# Fitting a minibinder to an AMP-binding enzyme domain

The starting design is a 94-residue minibinder whose third strand pairs with the target's strand at V71 to F73. Its first helix begins near target E43 and P45, and its fourth strand meets target S50 to T52. The target is an AMP-binding enzyme C-terminal domain-containing protein from the FCB group.

Target: MQADWQPVELEALLQSHASTVDTAIIPSPDEEAGEAPKALVVEAPGGSVSDTEVKNFVADRMAPQKKIRRVEFVEEVPKTASSKILRRELVEREREEQA

Starting design: GPEYKYRMTFRFDENGRLKRIIFVIKSDDDEVRITLNADNLEKLSERFRRVIESLLETGEAELEQEFNGKIFTIYIRKLPDGRYVFKVKEEPAQ

A model of the two together, with the target as the first chain:
Amino acid sequence: MQADWQPVELEALLQSHASTVDTAIIPSPDEEAGEAPKALVVEAPGGSVSDTEVKNFVADRMAPQKKIRRVEFVEEVPKTASSKILRRELVEREREEQA
Amino acid sequence: GPEYKYRMTFRFDENGRLKRIIFVIKSDDDEVRITLNADNLEKLSERFRRVIESLLETGEAELEQEFNGKIFTIYIRKLPDGRYVFKVKEEPAQ
Repeated sequence: MQADWQPVELEALLQSHASTVDTAIIPSPDEEAGEAPKALVVEAPGGSVSDTEVKNFVADRMAPQKKIRRVEFVEEVPKTASSKILRRELVEREREEQA
Repeated sequence: GPEYKYRMTFRFDENGRLKRIIFVIKSDDDEVRITLNADNLEKLSERFRRVIESLLETGEAELEQEFNGKIFTIYIRKLPDGRYVFKVKEEPAQ
């Protein structure tokens, strides 16, 4: 069985938050589940969103297995010219950082 | 209480100018990370842009970051020899 979460679903949810302007969700190594979702978050210029706020926003609206344990605040999400998230590069970086 | 681990990494370009700051707070498998590119200020949120601007203008900066329900205050300072140092103060639980 594949993971119970899909990046696009979680990204759409987080993008609905008033203080986020962009997000990317990638798998991150997790000792208990093997992989868990990690959020890359771009804050709105005039807003601020805390780590706990991101995690609770998801936890309040999604099933428990979609829990986010890691959040990274970034200035932008890497994308192709057609605005597709460069997910492979992000996943490879994450595996190296968590190894 | 929980044990917190901190890491701050400073990256420099070939001319020795600050390029990137990466700050991490970790507790078990939970983590918050902030990546600030100093050469891309207009894309940073206001609170992050102020950190880079203050550091470049005065050699000192302060950042507050919430993690696991606690507020962490991170102090960053550029030393006279050009090295950067940081210190973290955990706020008491409410």

Every structure and binding outcome here is computed, not measured. Each trial edits the binder's best sequence so far, called the parent sequence.

## The paired strand and its flanks

Problem: Binder R33 shares backbone hydrogen bonds with target V71 and F73, rests on E72 and forms a salt bridge with E97. Does R to G at position 33 improve recognition?

Solution: No, predicted recognition worsens greatly, and no reliable pose emerges. Glycine removes the charged side chain and probably loosens the strand.

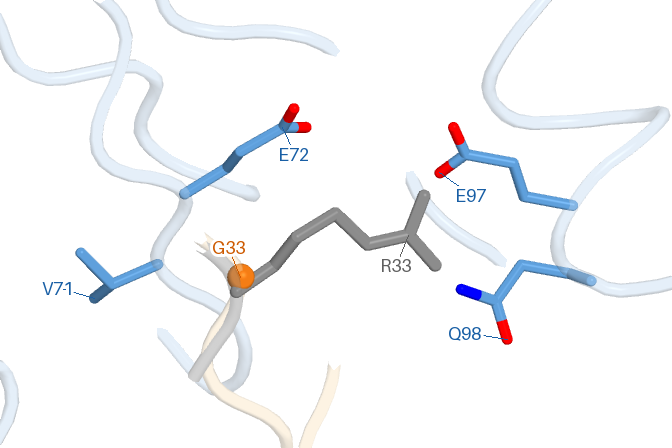
R to G at position 33 near target V71, E72 and E97, with the old side chain gray, the new residue orange and the target blue. These views use one predicted model apiece and draw its polar contacts as dashes; only those that persist from model to model count as bonds in the text.

Problem: Binder F48 rests on target F73. Does F to N at position 48 compromise binding?

Solution: No, predicted binding roughly matches the parent sequence. N48 only grazes target E75, and packing on target F73 and E75 thins elsewhere. A new hydrogen bond from binder N68 to target D51 may compensate.

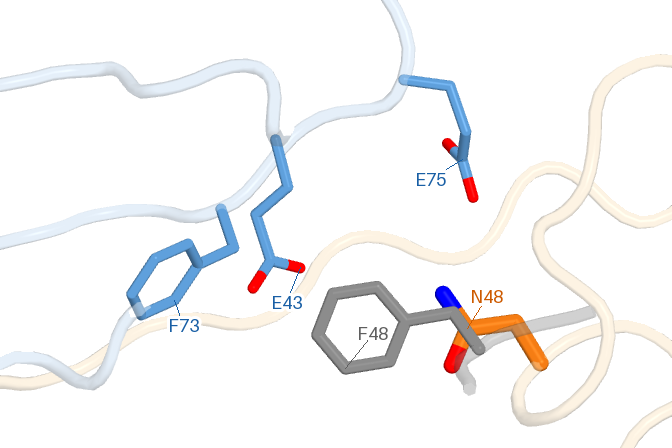
F to N at position 48, with target E43, F73 and E75.

Problem: Binder D29 touches target R69 and forms a salt bridge with R70, but lies near the target's acidic D30 and E31. What does D to R at position 29 do?

Solution: It greatly enhances predicted binding and is carried forward. R29 forms salt bridges with target D30 and E32. Turning repulsion into attraction apparently outweighs losing target R70 and placing a positive charge beside R69.

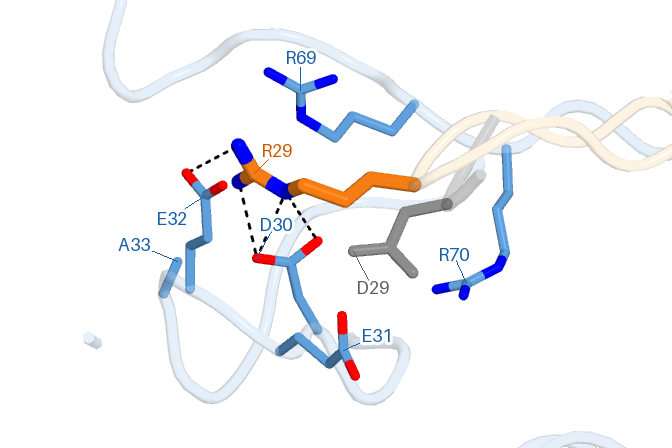
D to R at position 29, with target D30, E32, R69 and R70.

Problem: Binder V32 lies against target D51 and F73. Is the effect of V to L at position 32 positive, negative or null?

Solution: Roughly null for predicted affinity, so the parent sequence stays. L32 contacts target V71 and F73, suggesting that either aliphatic side chain fits.

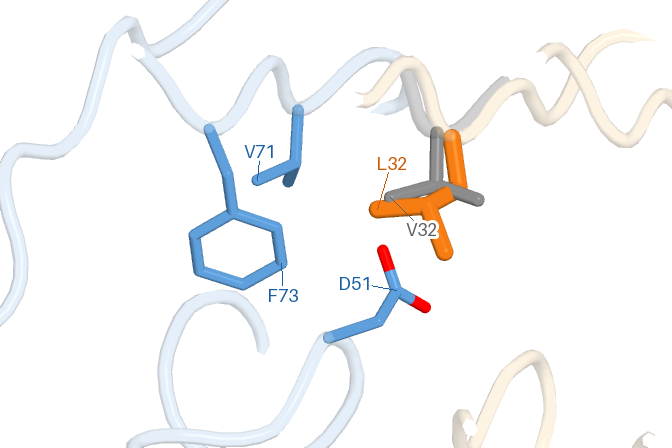
V to L at position 32, with target D51, V71 and F73.

Problem: Binder D30 forms a salt bridge with target R69, and binder F48 rests on target F73. Do D to E at position 30 and F to K at position 48 improve recognition?

Solution: No, predicted recognition worsens. E30 bridges to target K55 instead, K48 bridges to target E75, and other packing on F73 and E75 disappears. That packing also vanished harmlessly with N48, so it alone hardly explains the decline.

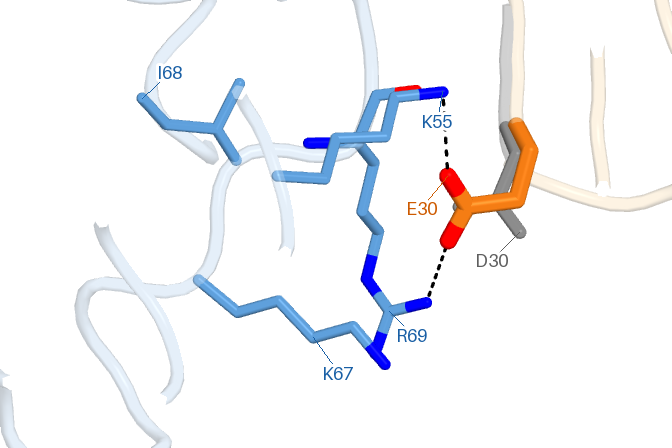
D to E at position 30, with target K55 and R69.

Problem: Binder R29 pairs with target D30 and E32, while binder R47 bonds to target E43 and S48. Do R to H at position 29 and R to F at position 47 compromise binding?

Solution: Yes, severely by prediction, and the pose becomes uncertain. Removing positive charge at two acidic sites is the likely cause.

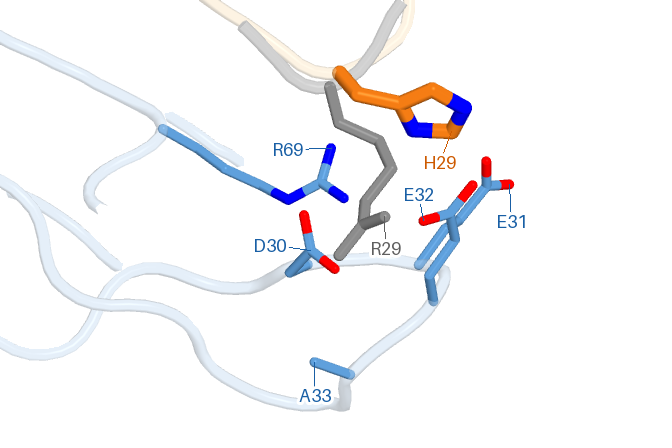
R to H at position 29, with target D30, E32 and R69.

## Contacts around target D51, F73 and E75

Problem: Binder K43 touches target E75 and forms a salt bridge with E76, while binder F67 rests on target D51. What do K to M at position 43 and F to Y at position 67 do?

Solution: They greatly impair predicted binding, leaving no dependable pose. Methionine cannot keep the bridge, and tyrosine's hydroxyl may fit poorly.

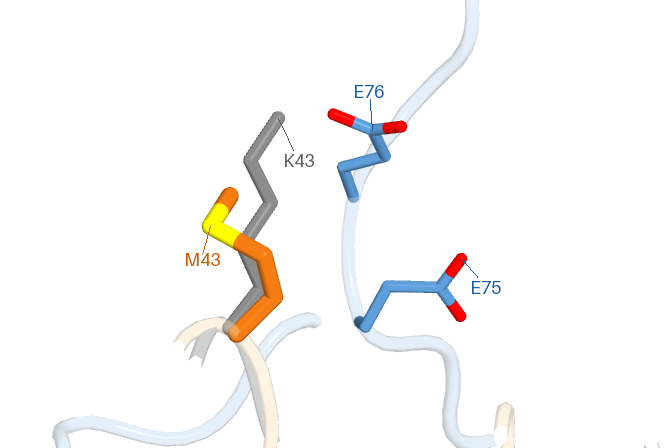
K to M at position 43, overlaid on the parent's pose, with target E75 and E76.

Problem: Binder I34 rests on target F73, and binder F67 on target D51. Are I to Q at position 34 and F to R at position 67 positive, negative or null together?

Solution: Strongly negative for predicted affinity, with no convincing placement. Although arginine might complement target D51, losing two hydrophobic side chains plausibly costs more.

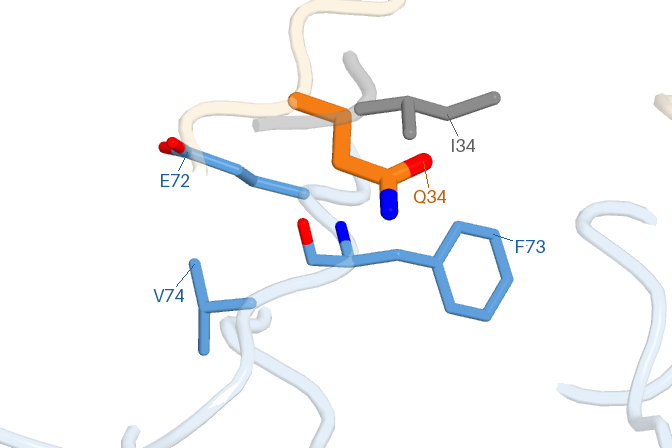
I to Q at position 34, overlaid on the parent's pose, with target E72, F73 and V74.

Problem: Binder F48 meets target F73, and binder F67 meets target D51. Do F to L at position 48 and F to I at position 67 improve recognition?

Solution: No, predicted recognition falls sharply and the pose is unresolved. Position 48 tolerated asparagine earlier, so suspicion falls on position 67, though that edit is not tested alone.

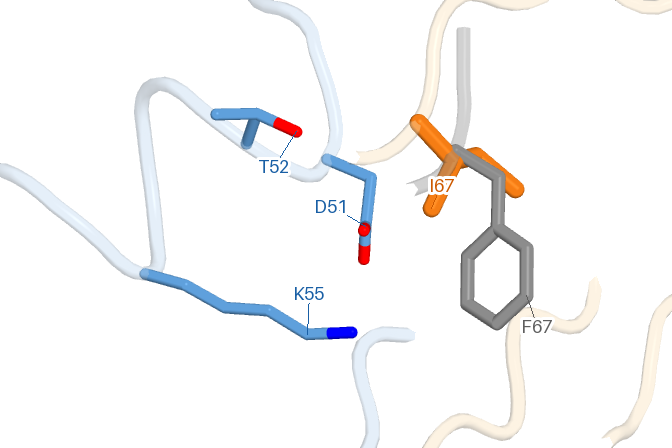
F to I at position 67, overlaid on the parent's pose, with target D51, T52 and K55.

Problem: Binder V32 contacts target D51 and F73, while binder S45 hydrogen-bonds to target E43. Do V to Y at position 32 and S to K at position 45 compromise binding?

Solution: Yes, heavily in the model, which finds no trustworthy pose. Either larger side chain could crowd the interface.

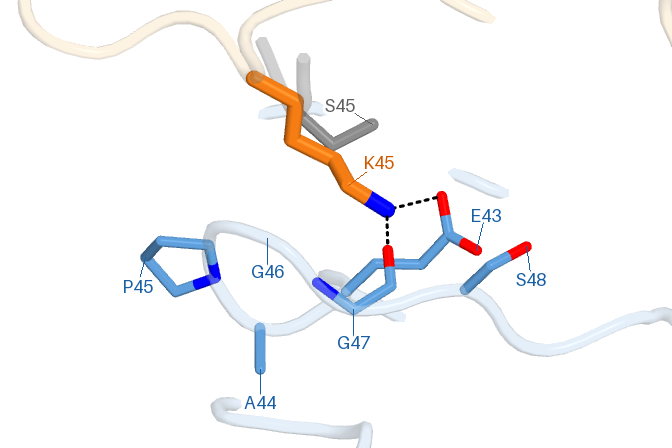
S to K at position 45, with target E43, P45 and S48.

## The first helix and the interface rim

Problem: Binder E53 has no consistent target contact. What does E to D at position 53 do?

Solution: It leaves predicted binding about unchanged and is not kept. D53 also stays clear of the target, which probably explains the indifference, although binder N40 now touches target E75.

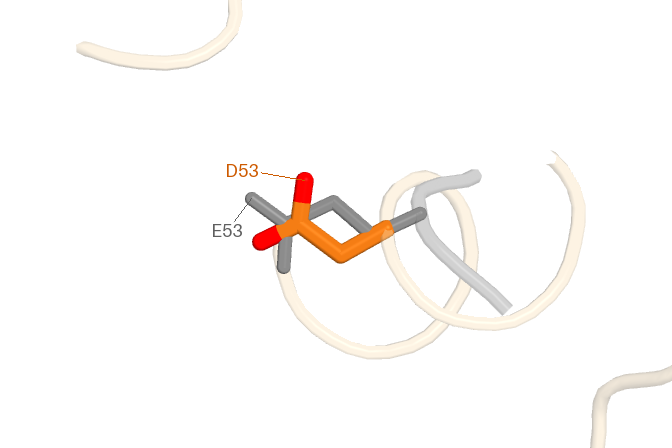
E to D at position 53, with no target residue near enough to draw.

Problem: Binder K26 sits near the like-charged target R70, and binder E46 shares a backbone hydrogen bond with target P45. Are K to R at position 26 and E to L at position 46 positive, negative or null together?

Solution: Positive for predicted affinity, and both are carried forward. R26 adds a hydrogen bond to target Q98, L46 keeps the backbone bond, and binder N40 touches target E75. The added bond may help, as may losing a negative charge near target E43, but neither edit is isolated.

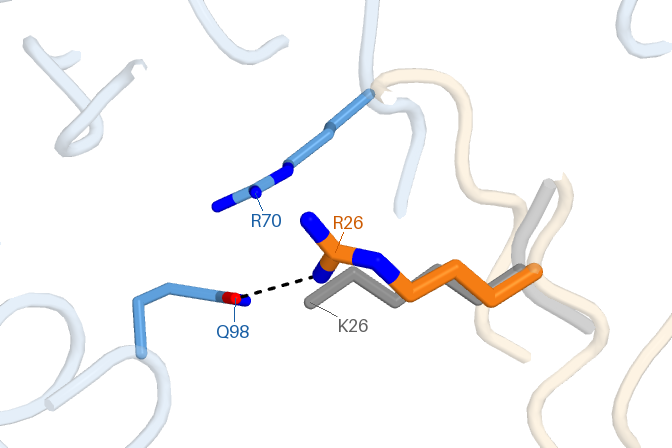
K to R at position 26, with target R70 and Q98.

Problem: Binder K43 contacts target E75 and E76, while binder Y75 has no lasting contact. Do K to Y at position 43 and Y to F at position 75 improve recognition?

Solution: No, predicted recognition worsens. Y43 merely brushes target E75, and binder F75 stays away from the target. The lost salt bridge to target E76 is the likeliest reason.

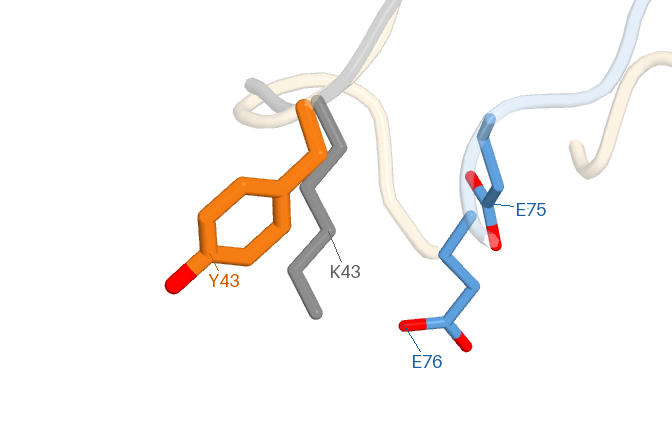
K to Y at position 43, with target E75 and E76.

## The fourth strand and neighboring contacts

Problem: Binder S45 touches target E43 and P45, while binder E66 hydrogen-bonds to target S50, T52 and the D51 backbone. Do S to D at position 45 and E to M at position 66 compromise binding?

Solution: Yes, predicted binding drops steeply, without a credible pose. Aspartate may repel target E43, and methionine cannot reproduce glutamate's hydrogen bonds.

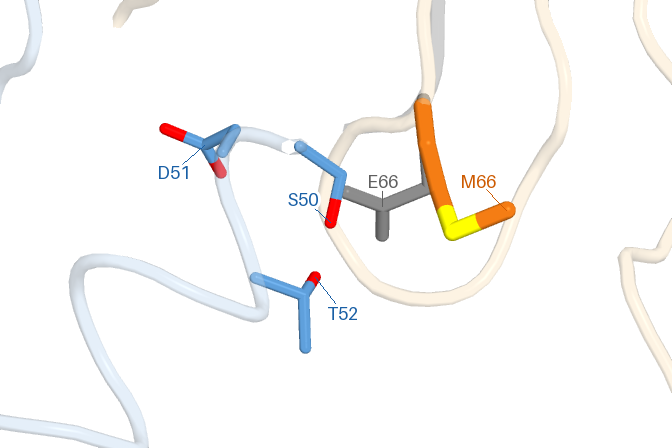
E to M at position 66, overlaid on the parent's pose, with target S50, D51 and T52.

Problem: Binder E66 bonds to target S50 through T52 despite D51's like charge, and binder F67 rests on target D51. What do E to Q at position 66 and F to Y at position 67 do?

Solution: They greatly impair predicted binding, and no firm pose results. Glutamine may accept those hydrogen bonds less well than a carboxylate, but Y67 also appeared in an earlier collapse and could be responsible.

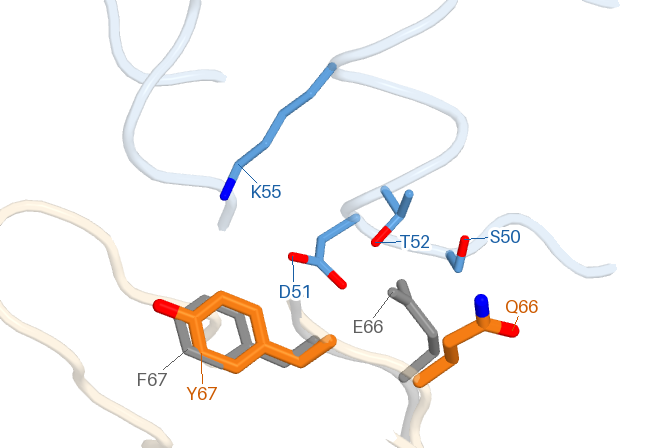
E to Q at position 66 and F to Y at position 67, with target S50, D51 and T52.

Problem: Binder V32 lies against target D51 and F73, while binder N40 hydrogen-bonds to target E75. Are V to L at position 32 and N to A at position 40 positive, negative or null together?

Solution: Positive for predicted affinity, and both are kept. L32 contacts target V71 and F73, while A40 scarcely reaches E75. Binder E31 and N68 gain hydrogen bonds to target Q98 and D51, respectively. Leucine alone was neutral in an earlier parent sequence, so alanine or the combination may be responsible.

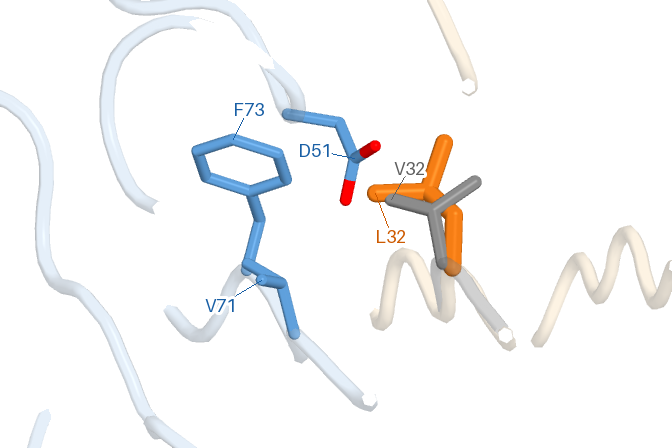
V to L at position 32, with target D51, V71 and F73.

## The whole interface

The best design carries R26, R29, L32, A40 and L46. It has a confidently modeled interface and far better predicted binding than the start.

Final design: GPEYKYRMTFRFDENGRLKRIIFVIRSDRDELRITLNADALEKLSLRFRRVIESLLETGEAELEQEFNGKIFTIYIRKLPDGRYVFKVKEEPAQ

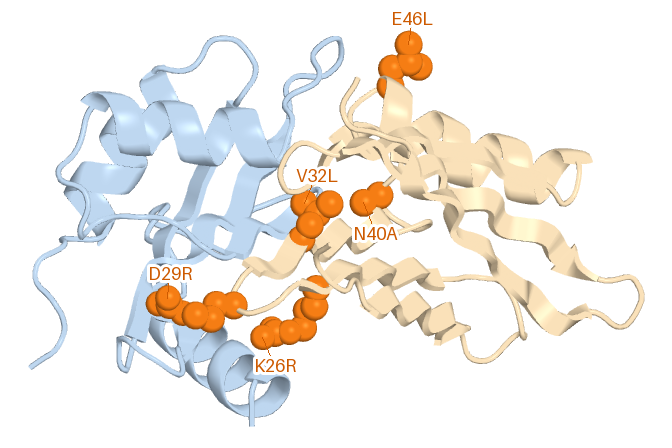
The final complex, with the target pale blue, the binder pale orange and changed side chains as orange spheres.

The predictions favor a binder strand paired with target R69 to F73, with arginine at position 33 reaching target E72 and E97 and aliphatic residues at 32 and 34 against target F73. The clearest gain comes from arginine at 29, facing target D30 and E32.

Evidence from paired edits also favors binder K43 and R47 opposite target E76 and E43, D30 opposite target R69, a small serine at 45, and E66 and F67 against target S50 to T52. The predictions argue against glycine at 33 and an acid at 29 and, less certainly, against bulky residues at 32 or 45, removing the interface's positive charges, or replacing E66 or F67.